Side-chain replacements in a minibinder for a Streptomyces DUF6919 protein

Target, a DUF6919 domain-containing protein from Streptomyces (possibly a single domain of it): MEDRPHPTLTRHTPALAAANRAGFLVMAAQASLANGPLQLKAAVQGFATDPALIRRLVDAAEDAGLTIVLNDHLDAEKGPGDGITVATFDGRETSVFGEALGLDDIQAMWPRLPHAVEAIFPALQITLTNPEFGPSELLWDTLTAAAAVHTAPLS

Starting binder, 92 residues: MELPETYTPADGFPAAKLLSALQVEISNDDDDARVWVNIYIYKGKDDDDDDVFVLNYFYVSIDDDGTWTPAIAVEVFDEEEDAFDKAREIAR

Predicted starting complex, target first:
Amino acid sequence: MEDRPHPTLTRHTPALAAANRAGFLVMAAQASLANGPLQLKAAVQGFATDPALIRRLVDAAEDAGLTIVLNDHLDAEKGPGDGITVATFDGRETSVFGEALGLDDIQAMWPRLPHAVEAIFPALQITLTNPEFGPSELLWDTLTAAAAVHTAPLS
Amino acid sequence: MELPETYTPADGFPAAKLLSALQVEISNDDDDARVWVNIYIYKGKDDDDDDVFVLNYFYVSIDDDGTWTPAIAVEVFDEEEDAFDKAREIAR
């Protein structure tokens, strides 16, 4: 058995790079996988502050039929919320994306980056997932399309 | 395996940039259990305007309960290559 990593996100690097360049800071990303009793759903969770980017992401996700969860830090004061199940084992829910993050969560994830924390804290927390389990390029194509409009292609 | 660097145009997310994201399946000694590790590397600046690199990782365990616990294993590096070296060590 090889000891090196098995890259399940590598083929989606262009989509993640495009999203990051457009101003969508990815906190978590997951490629789809079906492996025996384990099912992983394609999903991404991150932060955006630019209203134009937020509108493009949400509109593209709605048009594509992705599942969308939006939170901010005020939602986190009410609790993490339900989130979206992104992993099941033998039919049982085992993992969730899209729970709301508060200041303590954000500070713990980016230590020594106070300006990043200042930008992330008021940002919209955007979670996008495939609507169903199974292999699909839908999420990654959607991210790429939404990010491409941010960059002026002819200038 | 290499992850492409994200480019930093002037329009990126304020004050933080994702450099790398990796999802790796790690087999342990128990063939009935599989572990998935998610690793993220970010670049930003500290209060002194010096580059700082933050590495986050967490895993998904595949056991009877399939519990995913985000392990807030967060490490900070002053050099980009040290963050990537740690990511490769975790992913081994």

The starting binder laid a four-stranded sheet and a long N-terminal loop against the target. The loop reached a largely nonpolar patch that included target Leu25, Phe47 and Ile120, while the sheet faced target Val26 to Leu38 and Met109 to Leu113. All structures and outcomes here were computed, and none was measured in a laboratory. Each variant was made from, and compared with, the best design so far, called the baseline.

(1) Y40F altered a second-strand tyrosine that lay against target Ala28 and hydrogen-bonded to the backbone of Ala29. The replacement was predicted to weaken binding, with some doubt, and was not kept. Phe40 touched both alanines but could not form the hydrogen bond, suggesting that the hydroxyl helped to position the ring.

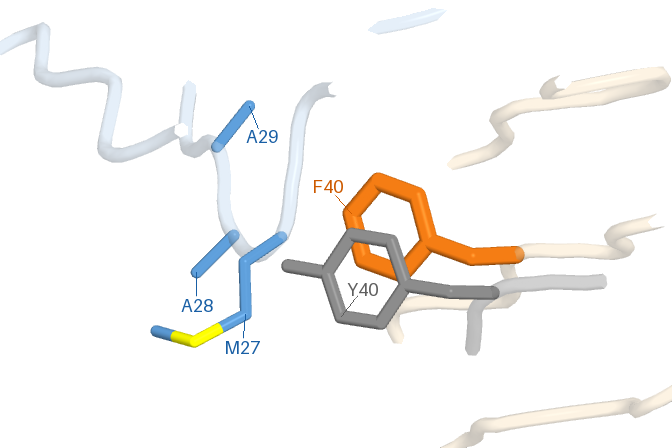
Y40F beside target Met27, Ala28 and Ala29, with the old side chain in gray, the new one in orange and target residues in blue. Throughout, dashed lines are the polar contacts of just the one model drawn; the discussion ignores those that don't recur across predictions.

(2) E25I replaced a first-strand glutamate that only grazed target Asn35. This variant was predicted to bind far better and became the baseline. Ile25 packed against target His6 and Leu33, and its backbone hydrogen-bonded to that of His6. Isoleucine favors strand geometry, so it may have steadied this pairing while offering Leu33 a nonpolar neighbor.

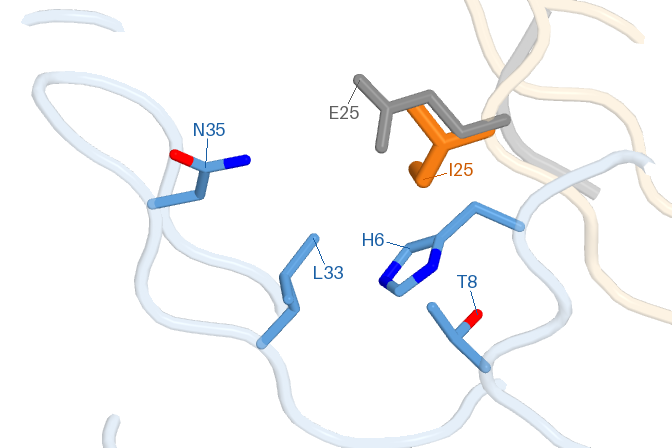
E25I with target His6, Thr8, Leu33 and Asn35.

(3) A33W, T67R, W68V and V76D were combined. Binder Ala33 and Thr67 had no steady target contacts, Trp68 rested on target Phe89 and Thr94, and Val76 on Pro111 and Arg112. The set was predicted to be damaging and was dropped. Trp33 reached target Asn35, Pro37 and Phe89, while Arg67 found no partner. Val68 lost Phe89, and Asp76 gave up Pro111 while forming a salt bridge with Arg112. The lost packing may have outweighed the gains, but no replacement was isolated.

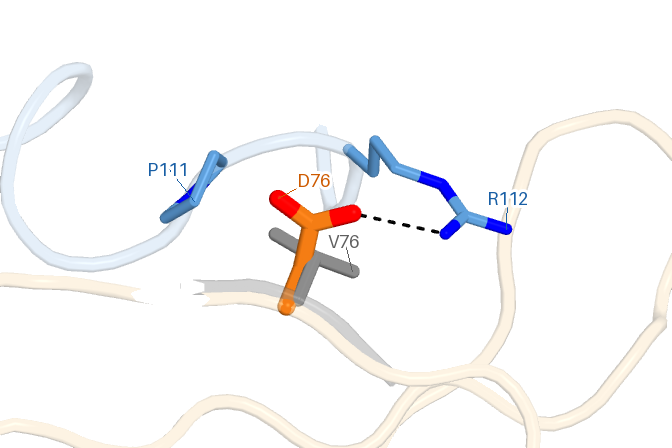
V76D with target Pro111 and Arg112.

(4) A16I enlarged a loop residue that touched target Leu25. Binding was predicted to strengthen, and the replacement joined E25I in the baseline. Ile16 retained Leu25 and also reached target Trp110, Ala116 and Ile120, probably filling hydrophobic space that alanine left empty. Nearby, binder Gly12 gained a backbone hydrogen bond with target Arg21.

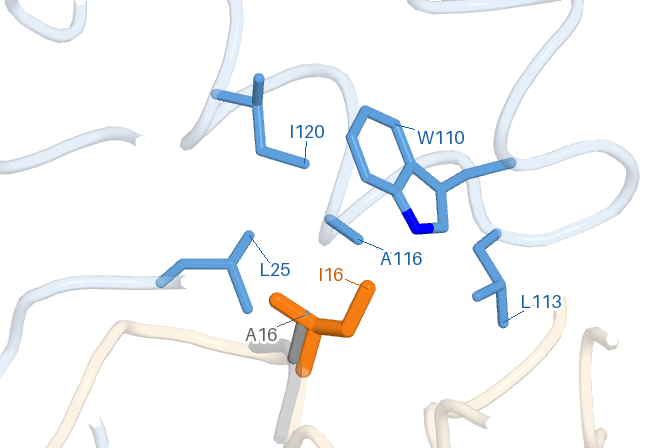
A16I among target Leu25, Trp110, Leu113, Ala116 and Ile120.

(5) W68H changed the fourth-strand tryptophan, which in this baseline lay on target Thr94. The variant was predicted to bind worse and was set aside. His68 kept Thr94 and hydrogen-bonded to the backbone of target Glu93, but the binder shifted and lost the backbone bonds made by its Gly12 and Ile25. That rearrangement may have mattered more than the local chemistry.

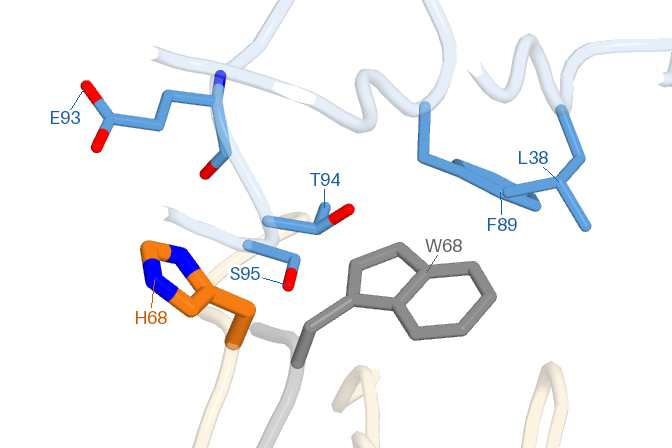
W68H with target Leu38, Phe89, Glu93, Thr94 and Ser95.

(6) M1I, G12H, I16V and L22I came together. Binder Met1 had no steady contact, Gly12 made the backbone bond to target Arg21, Ile16 filled the space around target Leu25 and Trp110, and Leu22 brushed target Pro7, Leu9 and Thr10. The combination was predicted to weaken binding, so the baseline stood. His12 exchanged the Arg21 bond for contact with target Gly23 and Asp50, Val16 retained only Ala116, and Ile1 and Ile22 made glancing contacts. Poorer filling at position 16 was a plausible cause, though not a separable one.

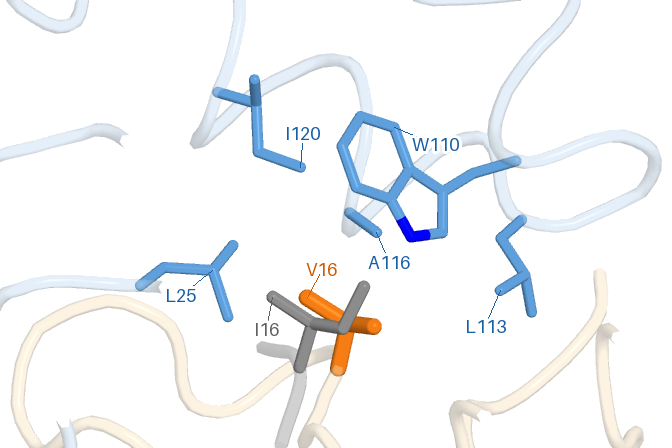
I16V among target Leu25, Trp110, Leu113, Ala116 and Ile120.

(7) N56D replaced a third-strand asparagine that hydrogen-bonded to the backbone of target Met109. The variant was predicted to bind far worse and was discarded. Asp56 scarcely reached Met109, and binder Tyr42 lost its packing on target Leu25. The asparagine amide can donate a hydrogen bond to a backbone carbonyl, whereas aspartate normally cannot and would place a negative charge beside it, which could account for the loss.

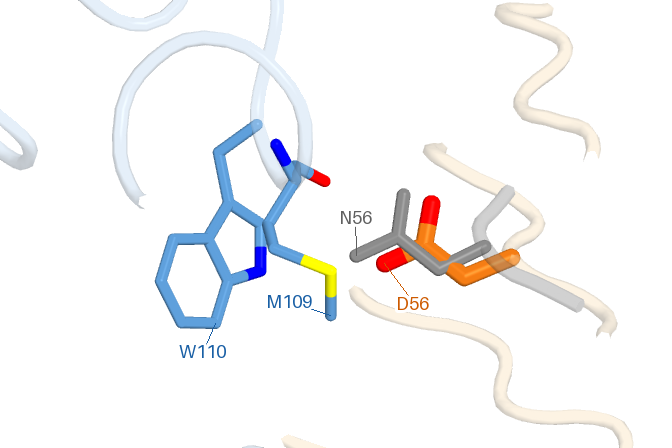
N56D with target Met109 and Trp110.

(8) S27H changed a first-strand serine in slight contact with target Arg4. It was predicted to be tolerated, with no clear gain, and was not adopted. His27 made no steady target contact, so the side chain apparently contributed little.

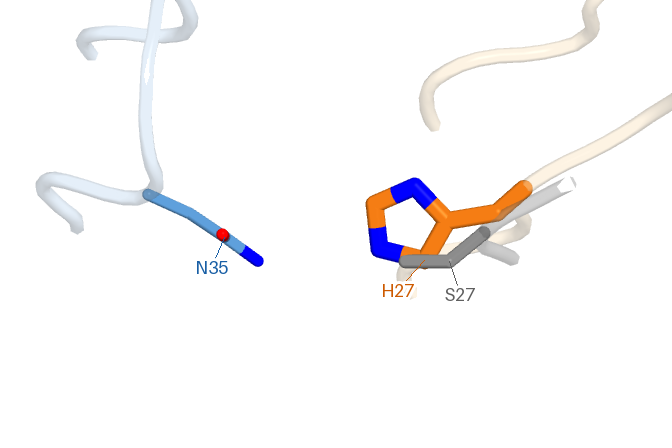
S27H near target Asn35.

(9) V54W enlarged a third-strand valine seated against target Trp110 and Leu113. It was predicted to be severely damaging, and valine stayed. Trp54 kept both partners, added packing on target Pro111 and hydrogen-bonded to its backbone. However, the binder moved, and its Gly12, Phe13 and Ala15 lost contacts with target Arg21, Gly23 and His115, respectively. The indole was probably too large to fit without displacing the rest of the interface.

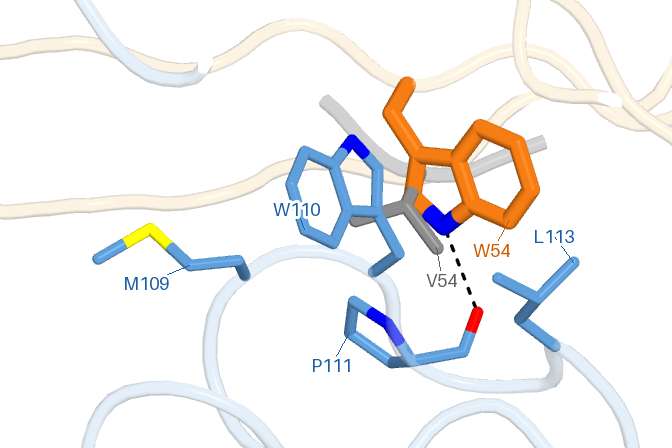
V54W with target Met109, Trp110, Pro111 and Leu113.

(10) K45R exchanged a second-strand lysine that skimmed target Arg112 to His115. Predicted binding was essentially unchanged, and lysine was retained. Arg45 skimmed the same residues, consistent with a peripheral position that accepted either positive side chain.

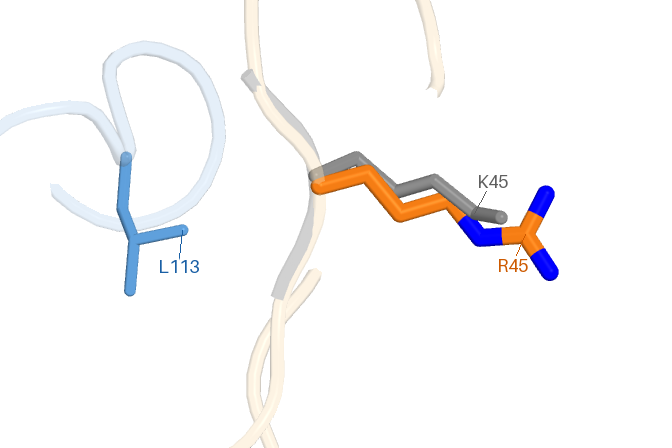
K45R near target Leu113.

(11) S27Y, Y40W, K45H and V52T were applied at once. Binder Ser27 and Lys45 made marginal contacts, Tyr40 lay on target Ala28 and bonded to the Ala29 backbone, and Val52 packed on target Arg112 and Leu113. This variant was predicted to bind worse and was not carried forward. Tyr27 and His45 stayed marginal, and Thr52 kept the valine's partners. Trp40 spread across target Met27 to Ala29 but, like Phe40, lacked the hydrogen bond. That loss may have contributed, as may the added polarity beside Leu113.

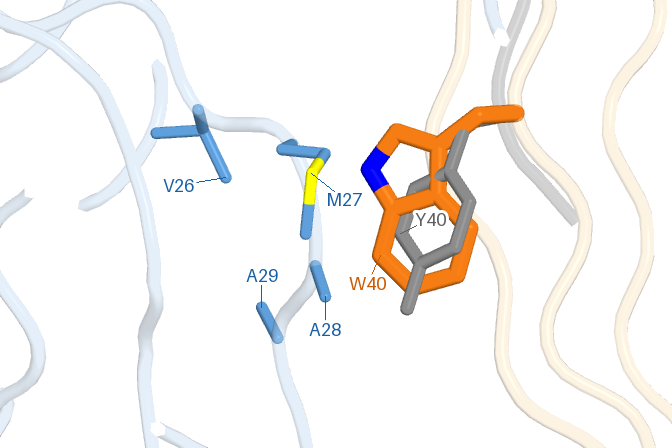
Y40W with target Val26, Met27, Ala28 and Ala29.

(12) A21F, R34F, G44I and N56F introduced large nonpolar side chains. Binder Ala21 had grazed target Leu9 and Leu16, Arg34 had no steady contact in this baseline, Gly44 brushed target Leu113, and Asn56 bonded to the Met109 backbone. The set was predicted to weaken binding greatly and was rejected. Phe21 packed on target Leu16 and Ala29, Phe34 on Met1, Pro37 and Phe89, and Ile44 on Trp110, Leu113 and Ala116. Phe56 touched Met109 without the hydrogen bond, and the binder shifted. Crowding and the missing bond were both possible causes.

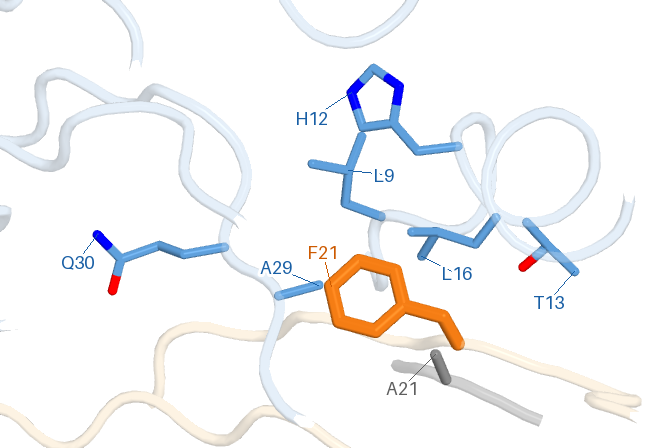
A21F with target Leu9, His12, Thr13, Leu16, Ala29 and Gln30.

(13) P14L replaced a loop proline resting on target Ala119. Binding was predicted to be much weaker, so proline remained. Leu14 had no steady target contact, binder Ala15 lost target His115, and the backbone bonds from binder Gly12 and Ile25 disappeared. Proline restricts the backbone, and it may have held the loop in a shape that presented the neighboring Phe13 and Ile16 to the target.

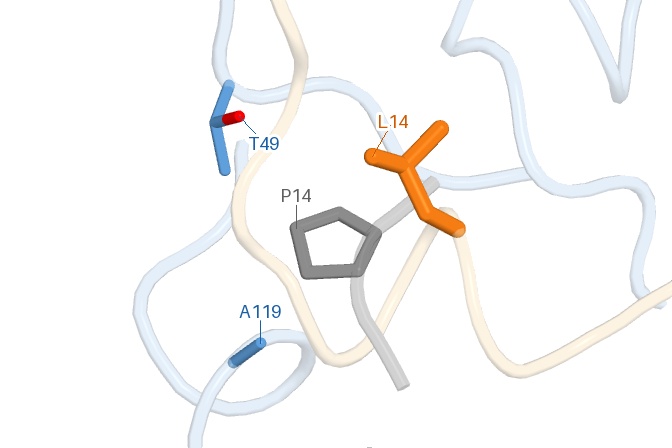
P14L near target Thr49 and Ala119.

(14) P9T, D11P, W68H and V76T formed one variant. In the binder's loop, Pro9 had no steady contact in this baseline and Asp11 just reached target Arg21. In its fourth strand, Trp68 lay on target Thr94, and Val76 on Pro111 and Arg112. Together the replacements were predicted to be advantageous, and all entered the baseline. Thr9 stayed free, but Pro11 packed on target Arg21, Ala22 and Gly23. Binder Tyr7, Thr8 and Ala10 engaged target Asn20, while the Gly12 backbone bond and the Pro14 contact with Ala119 were lost. His68 touched Phe89 and Thr94, and Thr76 kept the valine's packing while adding a hydrogen bond to Arg112. The reseated loop or that bond may have helped. Because W68H alone had fared worse, its effect appeared to depend on, or be offset by, the other replacements.

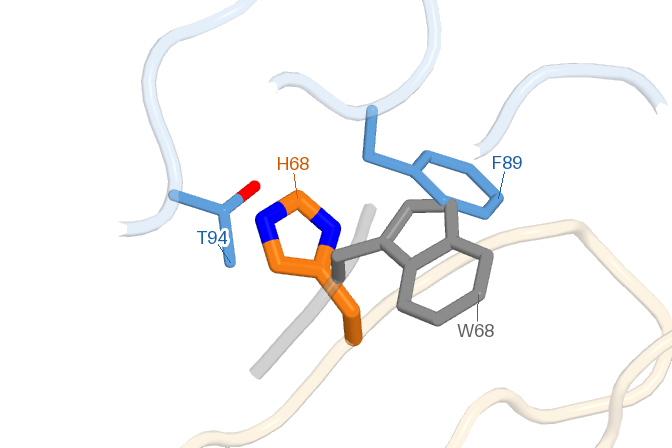
W68H with target Phe89 and Thr94, the old binder being overlaid on the new pose.

(15) A21M lengthened a first-strand alanine that lightly touched target Leu9. The replacement was predicted to be neutral and was not kept. Met21 packed on target Leu16, Val26 and Ala29, while binder Asp31 lost a backbone hydrogen bond to target Asn35. The contacts did not clearly explain why the extra packing brought no gain.

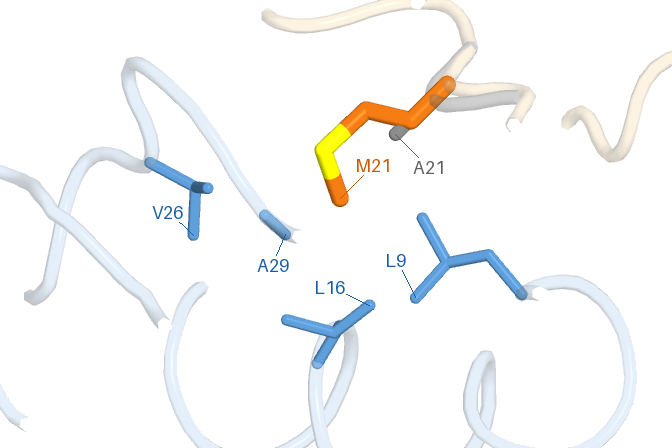
A21M with target Leu9, Leu16, Val26 and Ala29.

(16) A15S added a hydroxyl to a loop alanine lying against target His115 and Ala116. The variant was predicted to bind about equally well, leaving the baseline in place. Ser15 retained only His115, suggesting that the Ala116 contact mattered little.

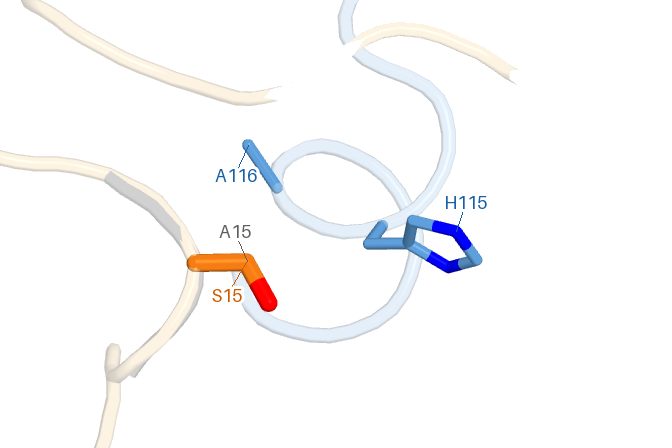
A15S with target His115 and Ala116.

The best design was variant 14, which carried P9T, D11P, A16I, E25I, W68H and V76T. It had a confidently modelled interface and was predicted to bind far better than the starting binder.

Final binder: MELPETYTTAPGFPAIKLLSALQVIISNDDDDARVWVNIYIYKGKDDDDDDVFVLNYFYVSIDDDGTHTPAIAVETFDEEEDAFDKAREIAR

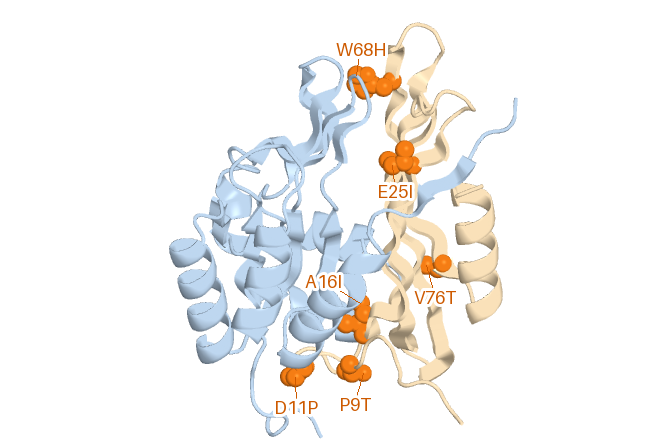
The final complex, with the target in pale blue, the binder in pale orange and the side chains that differ from the start as orange spheres.

For this target, the predictions favored branched nonpolar side chains at two binder positions: Ile25, beside target Leu33 and paired through its backbone with His6, and Ile16, against target Leu25 and Trp110. They also favored proline at position 14, a compact residue at 54, asparagine at 56 and probably tyrosine at 40, although the bond from Asn56 to target Met109 was not a steady feature of the final model. Pro11 and Thr76 were supported only as part of a group.

Several binder residues were never varied but remained prominent in the modelled interface. Phe13 sat among target Leu25, Phe47 and Ile120, Gln23 and Tyr42 supplied hydrogen bonds to the target backbone, and Asp46 and Asp78 formed salt bridges with target Arg112. Binder positions 15, 21, 27 and 45 each accepted a replacement with little predicted effect. The predictions argued against tryptophan at 54, aspartate at 56, leucine at 14 and histidine at 68 on its own, and more generally against gaining local contacts at the price of shifting the whole binder.